# Mutating a nanobody against a bacterial putative endonuclease

The target is a putative endonuclease from bacteria: MTYWVYILASKPGGTLYIGVTNNLVRRVYEHREGLADGFTKRYGIKTLVYFEAHESIAVALQREKNIKHWSREWKIDLIVAGNPDWRDLYEEIVR

The starting nanobody, numbered sequentially along its chain: EVQLVESGGGLVQPGGSLTLSCAASGFLSSMNLLAWYRQAPGKKRELVAGVMRSGRTHYMDSVKGRFTISRDNAKNSVYLQMNSLRAEDTAVYYCAASRIGPGNWLKEYWGQGTLVTVSS

The two are predicted to dock like this:
Amino acid sequence: MTYWVYILASKPGGTLYIGVTNNLVRRVYEHREGLADGFTKRYGIKTLVYFEAHESIAVALQREKNIKHWSREWKIDLIVAGNPDWRDLYEEIVR
Amino acid sequence: EVQLVESGGGLVQPGGSLTLSCAASGFLSSMNLLAWYRQAPGKKRELVAGVMRSGRTHYMDSVKGRFTISRDNAKNSVYLQMNSLRAEDTAVYYCAASRIGPGNWLKEYWGQGTLVTVSS
Repeated sequence: MTYWVYILASKPGGTLYIGVTNNLVRRVYEHREGLADGFTKRYGIKTLVYFEAHESIAVALQREKNIKHWSREWKIDLIVAGNPDWRDLYEEIVR
Repeated sequence: EVQLVESGGGLVQPGGSLTLSCAASGFLSSMNLLAWYRQAPGKKRELVAGVMRSGRTHYMDSVKGRFTISRDNAKNSVYLQMNSLRAEDTAVYYCAASRIGPGNWLKEYWGQGTLVTVSS
């Protein structure tokens, strides 16, 4: 089973949210539609700007914790390395 | 597979300097991120310094101006120059490298660590 660590943004360079899920499409859809309670809904954080795959939930959870502790600048560099234009990646994962 | 081996740790007095080295068995130039992490006893592992493939470097606030990360592609190595060392820098230091493979699969490689002790 695949586990995903992902990053949502409110806009290019905006507020960031890091999450982990076993169903990336459904989870991102929930965020986009305001169906996920809490922080992302409250601050309008809906755009998928980064994701990565893992085989193990333990590895994915640890990776999420590590990224959450990164400086904001470094989180942005991770995003920009693969997505310099801050494109919404949702269209790519639903295809 | 890539294997990473750290060296250069040891005992040093406050204000001293050390250079940590990390030798790799595979091409480091293909990695999206090269980094040094550290873990003090009873603490979570934390990022100390890193360099993206773009060349952009990052440092944790408490080490800025004191530590410098660098890479040497000819020697397939990454280094951490640590100056003006303080007791709070005491930790096991780990070299890490990562890249995103096909299907957005993250590949991470970690060394076994080298101990740095800063003590009078």

All structures and binding effects described here are computed predictions, not experimental measurements.

## CDR3 and the target's strand

The first mutant combines N104K and L106K in the nanobody's CDR3 loop, and it ranks far worse than the starting design. Originally, both positions form backbone hydrogen bonds with A53, in a strand of the target. N104 also engages target F51, while L106 rests against target E52, H54 and R63. With the lysines, no reliable binding mode emerges. A positive charge near target R63 may be unfavorable, but neither mutation is tested alone. The starting design remains the incumbent, the best so far and the base for the next mutant.

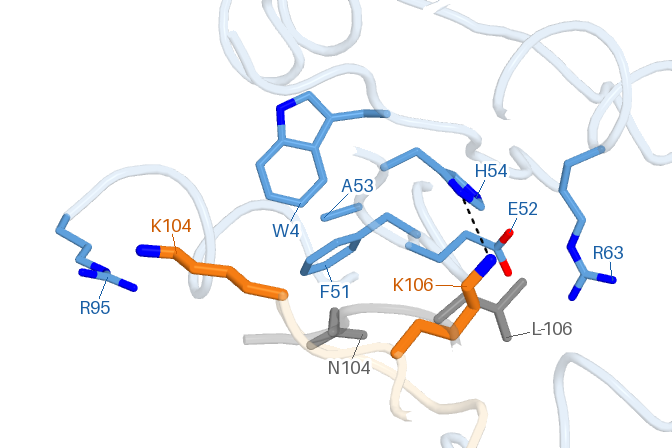
N104K and L106K near target F51, E52, A53, H54 and R63, with old side chains in gray, new ones in orange and target residues in blue. Throughout, dashed lines are the polar contacts of just the one model drawn; the description keeps to bonds found in a majority of the models.

## The loops facing target W74 and F51

With L33F in CDR1 and G50F in CDR2, predicted binding is greatly reduced. In the incumbent, L33 lies against the target's W70 and W74, and G50 just grazes W74. The mutant cannot be placed on the target with confidence. Aromatic rings often pair well with tryptophan, but these phenylalanines may need more room than the site offers.

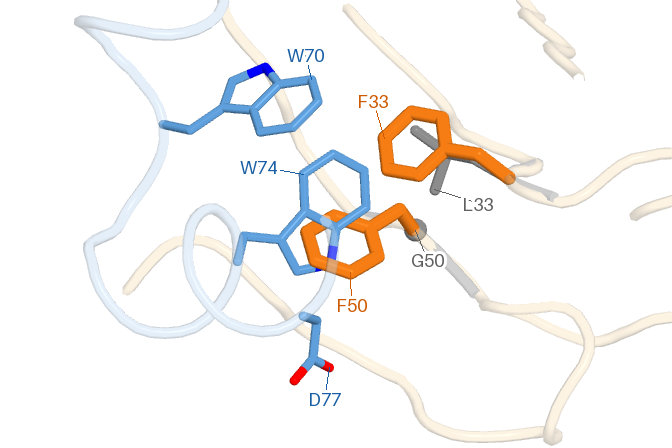
L33F and G50F, superimposed on the earlier pose, with target W70, W74 and D77.

The combination of L28I in CDR1 with R99E and N104G in CDR3 is predicted to be damaging. Of the original residues, only N104 contacts the target consistently, and the mutant's placement is uncertain. Glycine removes the side chain that meets target F51 and could loosen the loop, although indirect effects of the other mutations cannot be excluded.

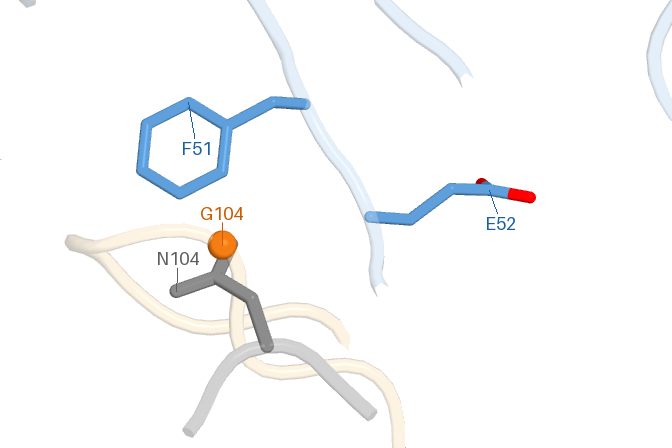
N104G beside target F51 and E52.

## CDR2 and the target's helix

The modelled interaction gets much weaker with G50I and R56E, both in CDR2. The incumbent's R56 forms a salt bridge with D77, on the same target helix as W74. The mutant has no dependable pose to inspect, but glutamate could repel that aspartate, and isoleucine could crowd the tryptophan.

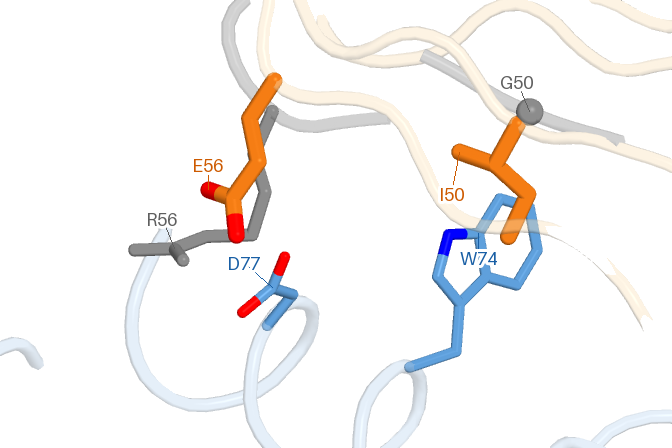
G50I and R56E, overlaid on the earlier pose, with target W74 and D77.

G50M alone ranks far worse than the incumbent. Glycine's glancing contact with target W74 gives way to a complex that cannot be modelled confidently. Since even flexible methionine fares poorly, position 50 probably has little space for a side chain. A residue that makes almost no contact can still matter by being small.

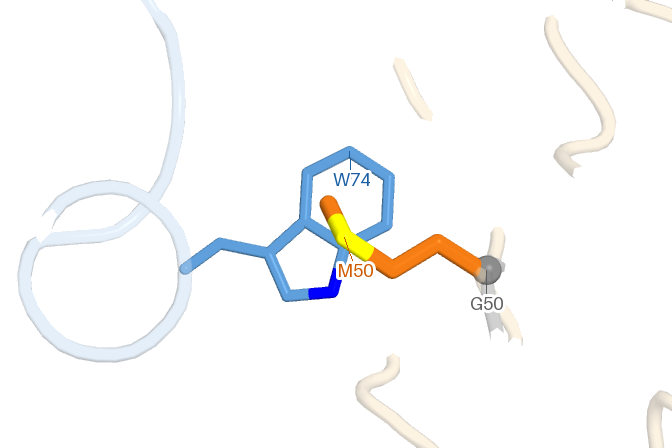
G50M, placed on the earlier pose, next to target W74.

With H58Q, also in CDR2, predicted binding is greatly improved. Histidine lies against target W74 only. Glutamine keeps that contact, reaches target W70 and forms a hydrogen bond to the backbone of target S71. Elsewhere, binder I100 gains contact with target Y50. The flexible amide seems well suited to finding a polar partner beside the tryptophans. This mutant becomes the incumbent.

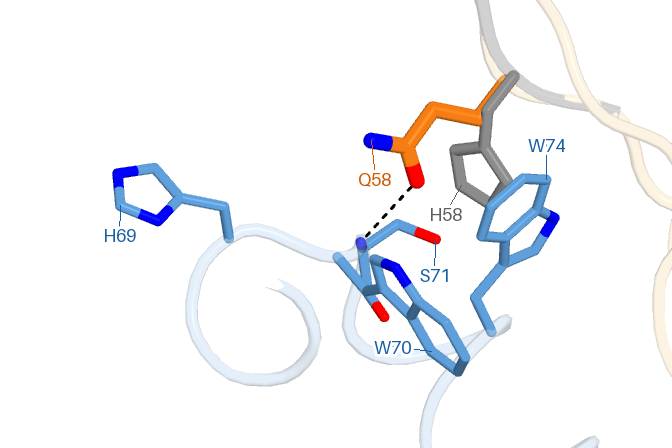
H58Q with target H69, W70, S71 and W74, the old binder superimposed on the new pose.

## Polar contacts in CDR2 and CDR3

Together, R56H in CDR2 and W105Y in CDR3 are predicted to stabilize the complex. Histidine trades the salt bridge with target D77 for a hydrogen bond, preserving the packing against target E73 and D77 and the bond from its own backbone to target W74. Tyrosine covers target A53, H54 and E55 as tryptophan does, and adds hydrogen bonds to target T2 and E55. These bonds may explain the gain, but the mutations' contributions cannot be separated. Both are carried forward.

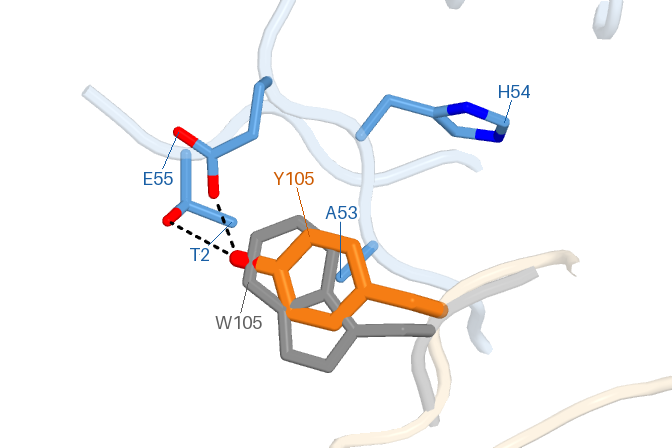
W105Y among target T2, A53, H54 and E55.

Q58V is predicted to be highly damaging. In the incumbent, Q58 touches target W70 and W74 and hydrogen-bonds to both the backbone and the side chain of target S71. Valine, shorter and nonpolar, retains only the W74 contact. New packing of binder M52 against target L78 and binder Y105 against target T2 does not compensate, which supports the idea that glutamine's reach and polarity matter here.

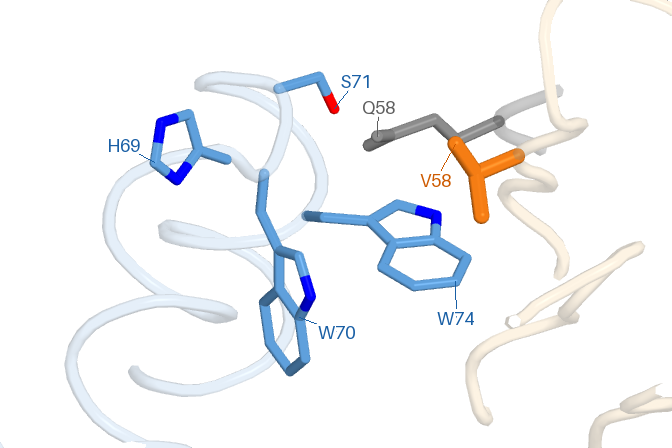
Q58V beside target H69, W70, S71 and W74.

The CDR3 mutant carrying N104F and L106I ranks far worse. Phenylalanine touches target F51, G82 and L89 but gives up asparagine's hydrogen bonds to the target backbone at F51 and A53. Isoleucine stays on target H54 while exchanging R63 for E52. Between them, binder Y105 loses its hold on target H54 and E55. The pair appears to shift the loop away from its fit along the strand.

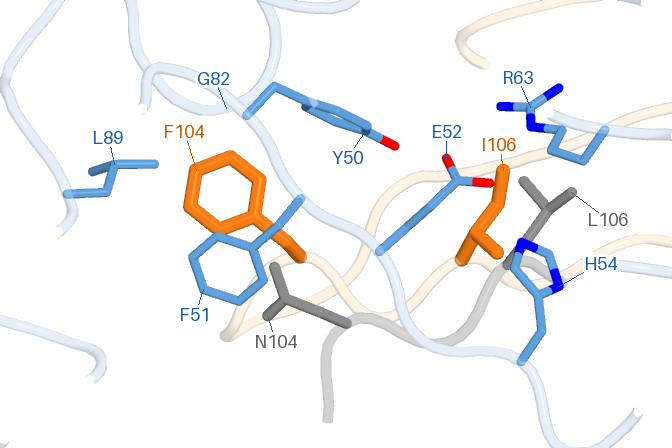
N104F and L106I with target F51, E52, H54, R63, G82 and L89.

## Around target W70, W74 and D77

Predicted binding is sharply reduced by L33Y in CDR1 together with G103E in CDR3. Leucine contacts both target W70 and W74, whereas tyrosine keeps only W70. G103 brushes target W4 and A53, and glutamate brushes just A53. Binder H56 also loses its packing against target E73, while binder L106 picks up target E52. A poorer fit around W74 is a plausible cause, though the glutamate may contribute.

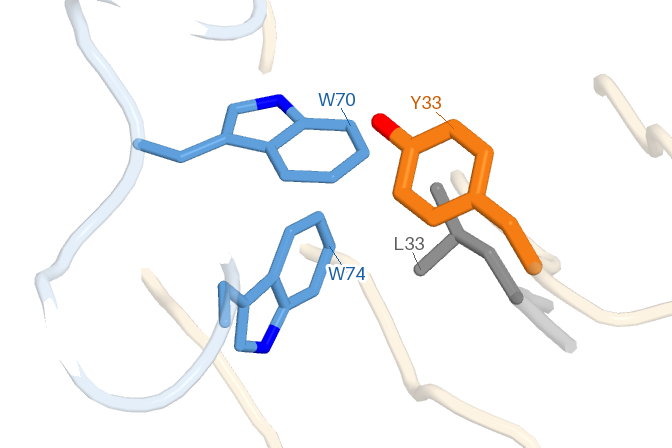
L33Y next to target W70 and W74.

The CDR2 pair M52V and H56Q makes the modelled interaction weaker. Methionine spans target W70, W74 and D77, but valine falls short of W70. Glutamine retains the contacts with target E73 and W74 and loses those with D77. New hydrogen bonds, from the binder's S54 backbone to target D77 and from binder Q58 to the target's H69 backbone, apparently do not make up for these losses.

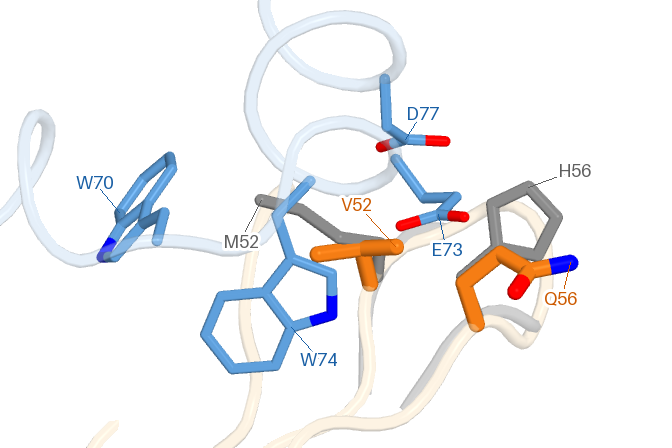
M52V and H56Q with target W70, E73, W74 and D77.

V51G, in the nanobody's CDR2, ranks worse than the incumbent. Valine and glycine both make only marginal contact with target W74, so the contacts do not explain the result. Valine may instead help hold CDR2 in shape.

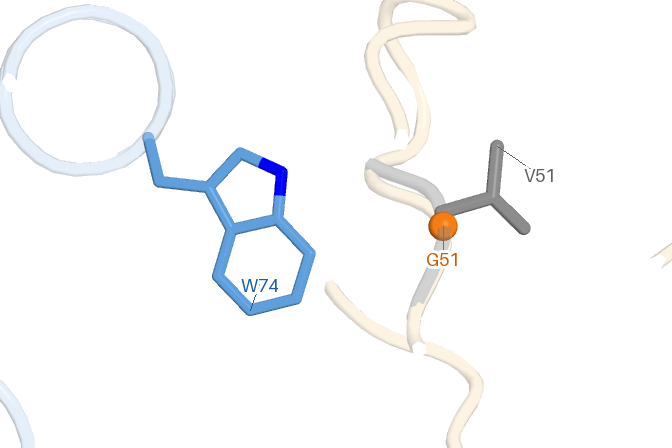
V51G near target W74.

## The strand and helix patches

N104W in CDR3 is predicted to destabilize the complex. Tryptophan still rests on target F51 and preserves the backbone pairing with target A53, but the hydrogen bond to the F51 backbone disappears. Because this mutation comes alone, it suggests that a large ring is no substitute for that polar contact.

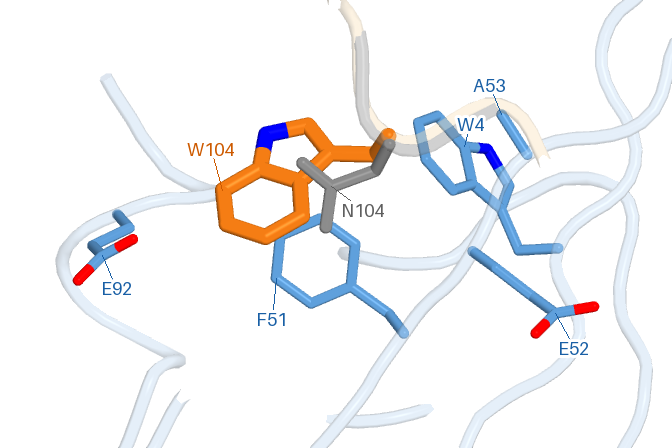
N104W among target W4, F51, E52, A53 and E92.

Combining G50I and M52F in CDR2 with L106Q in CDR3 greatly reduces predicted binding. In the incumbent, G50 and M52 face the region around target W74, while L106 lies against target H54 and R63. No convincing pose is found for the mutant. Crowding at binder position 50 would fit the earlier results, but any of these mutations could contribute.

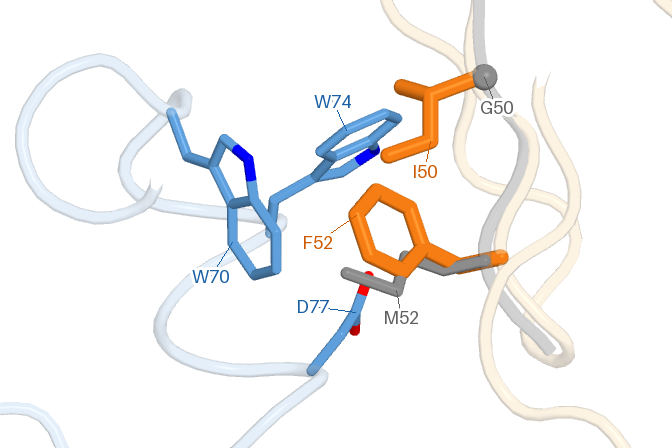
G50I and M52F, overlaid on the earlier pose, with target W70, W74 and D77.

With H56K alone, the modelled interaction gets much weaker. Lysine keeps the contacts with target E73 and W74 and forms a salt bridge with target D77, but no longer packs against that aspartate. Binder M52 also moves from target W70 to L78. Both arginine and histidine at position 56 pack against D77, so close fit may count for more here than opposite charge.

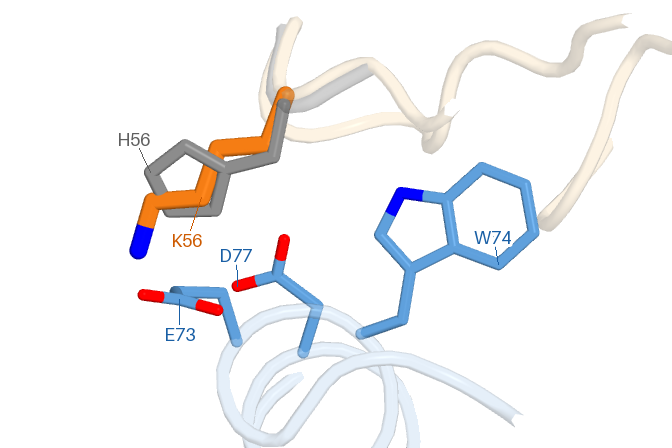
H56K beside target E73, W74 and D77.

## CDR1 and CDR3

The mutant with M31F and L34V in CDR1 and N104R in CDR3 ranks better. Neither CDR1 position has a persistent target contact before or after. Arginine reproduces asparagine's interactions, lying against target F51, hydrogen-bonding to its backbone and pairing backbone to backbone with target A53. The contacts therefore leave the gain unexplained. Attraction to nearby acidic target residues or altered packing within the nanobody could play a part. All three mutations enter the incumbent.

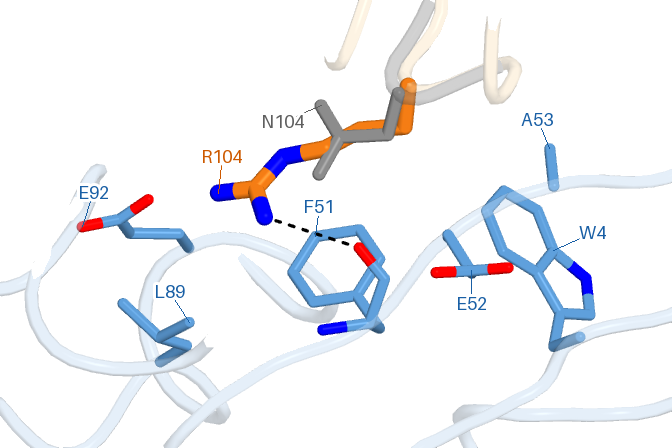
N104R with target W4, F51, E52, A53, L89 and E92.

N32Q in CDR1 leaves predicted binding essentially unchanged. Both amides form a hydrogen bond to the backbone of target D77, so the site seems to accommodate the longer side chain without benefiting from it. The incumbent keeps N32.

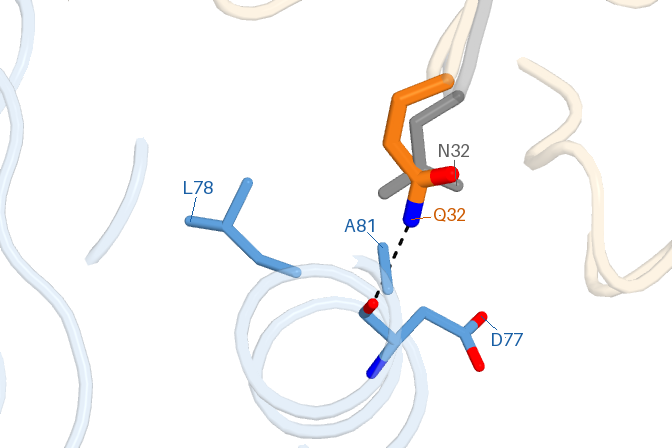
N32Q near target D77, L78 and A81.

## The whole interface

The best design carries M31F, L34V, R56H, H58Q, N104R and W105Y. It ranks far better than the start, and its interface is predicted with confidence.

Its sequence is: EVQLVESGGGLVQPGGSLTLSCAASGFLSSFNLVAWYRQAPGKKRELVAGVMRSGHTQYMDSVKGRFTISRDNAKNSVYLQMNSLRAEDTAVYYCAASRIGPGRYLKEYWGQGTLVTVSS

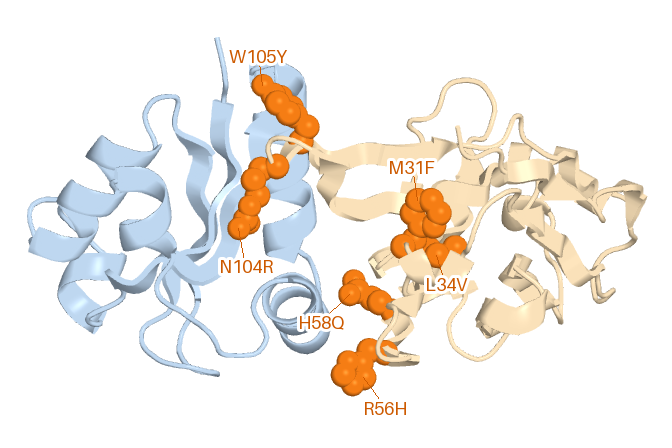
The final complex, with the target in pale blue, the binder in pale orange and side chains that differ from the start as orange spheres.

Around the target's W70 and W74, the predictions favor nonaromatic hydrophobic side chains, supplied by binder L33, L47 and M52, with glycine at position 50 apparently leaving room. Glutamine at binder position 58 has the clearest individual support, combining tryptophan packing with hydrogen bonds to target S71. Target D77 is met by the binder's polar N32, S54 and H56, with histidine providing both packing and a hydrogen bond.

Along the target's strand, the predictions favor a CDR3 that preserves backbone pairing with A53. Binder position 104 suits a side chain that can hydrogen-bond to the target's F51 backbone, as asparagine and arginine do. The best design follows it with tyrosine at 105, bonding to target T2 and E55, and leucine at 106, against target H54 and R63, although neither position is mutated alone.

The single mutations argue against bulk at binder position 50, glycine at 51, lysine at 56, valine at 58 and tryptophan at 104. Aromatic rings at 33 and 52 and replacements for L106 are also disfavored, on the less direct evidence of combined mutations. Across both patches, the predictions favor side chains that preserve the existing packing while placing hydrogen bonds at its edges.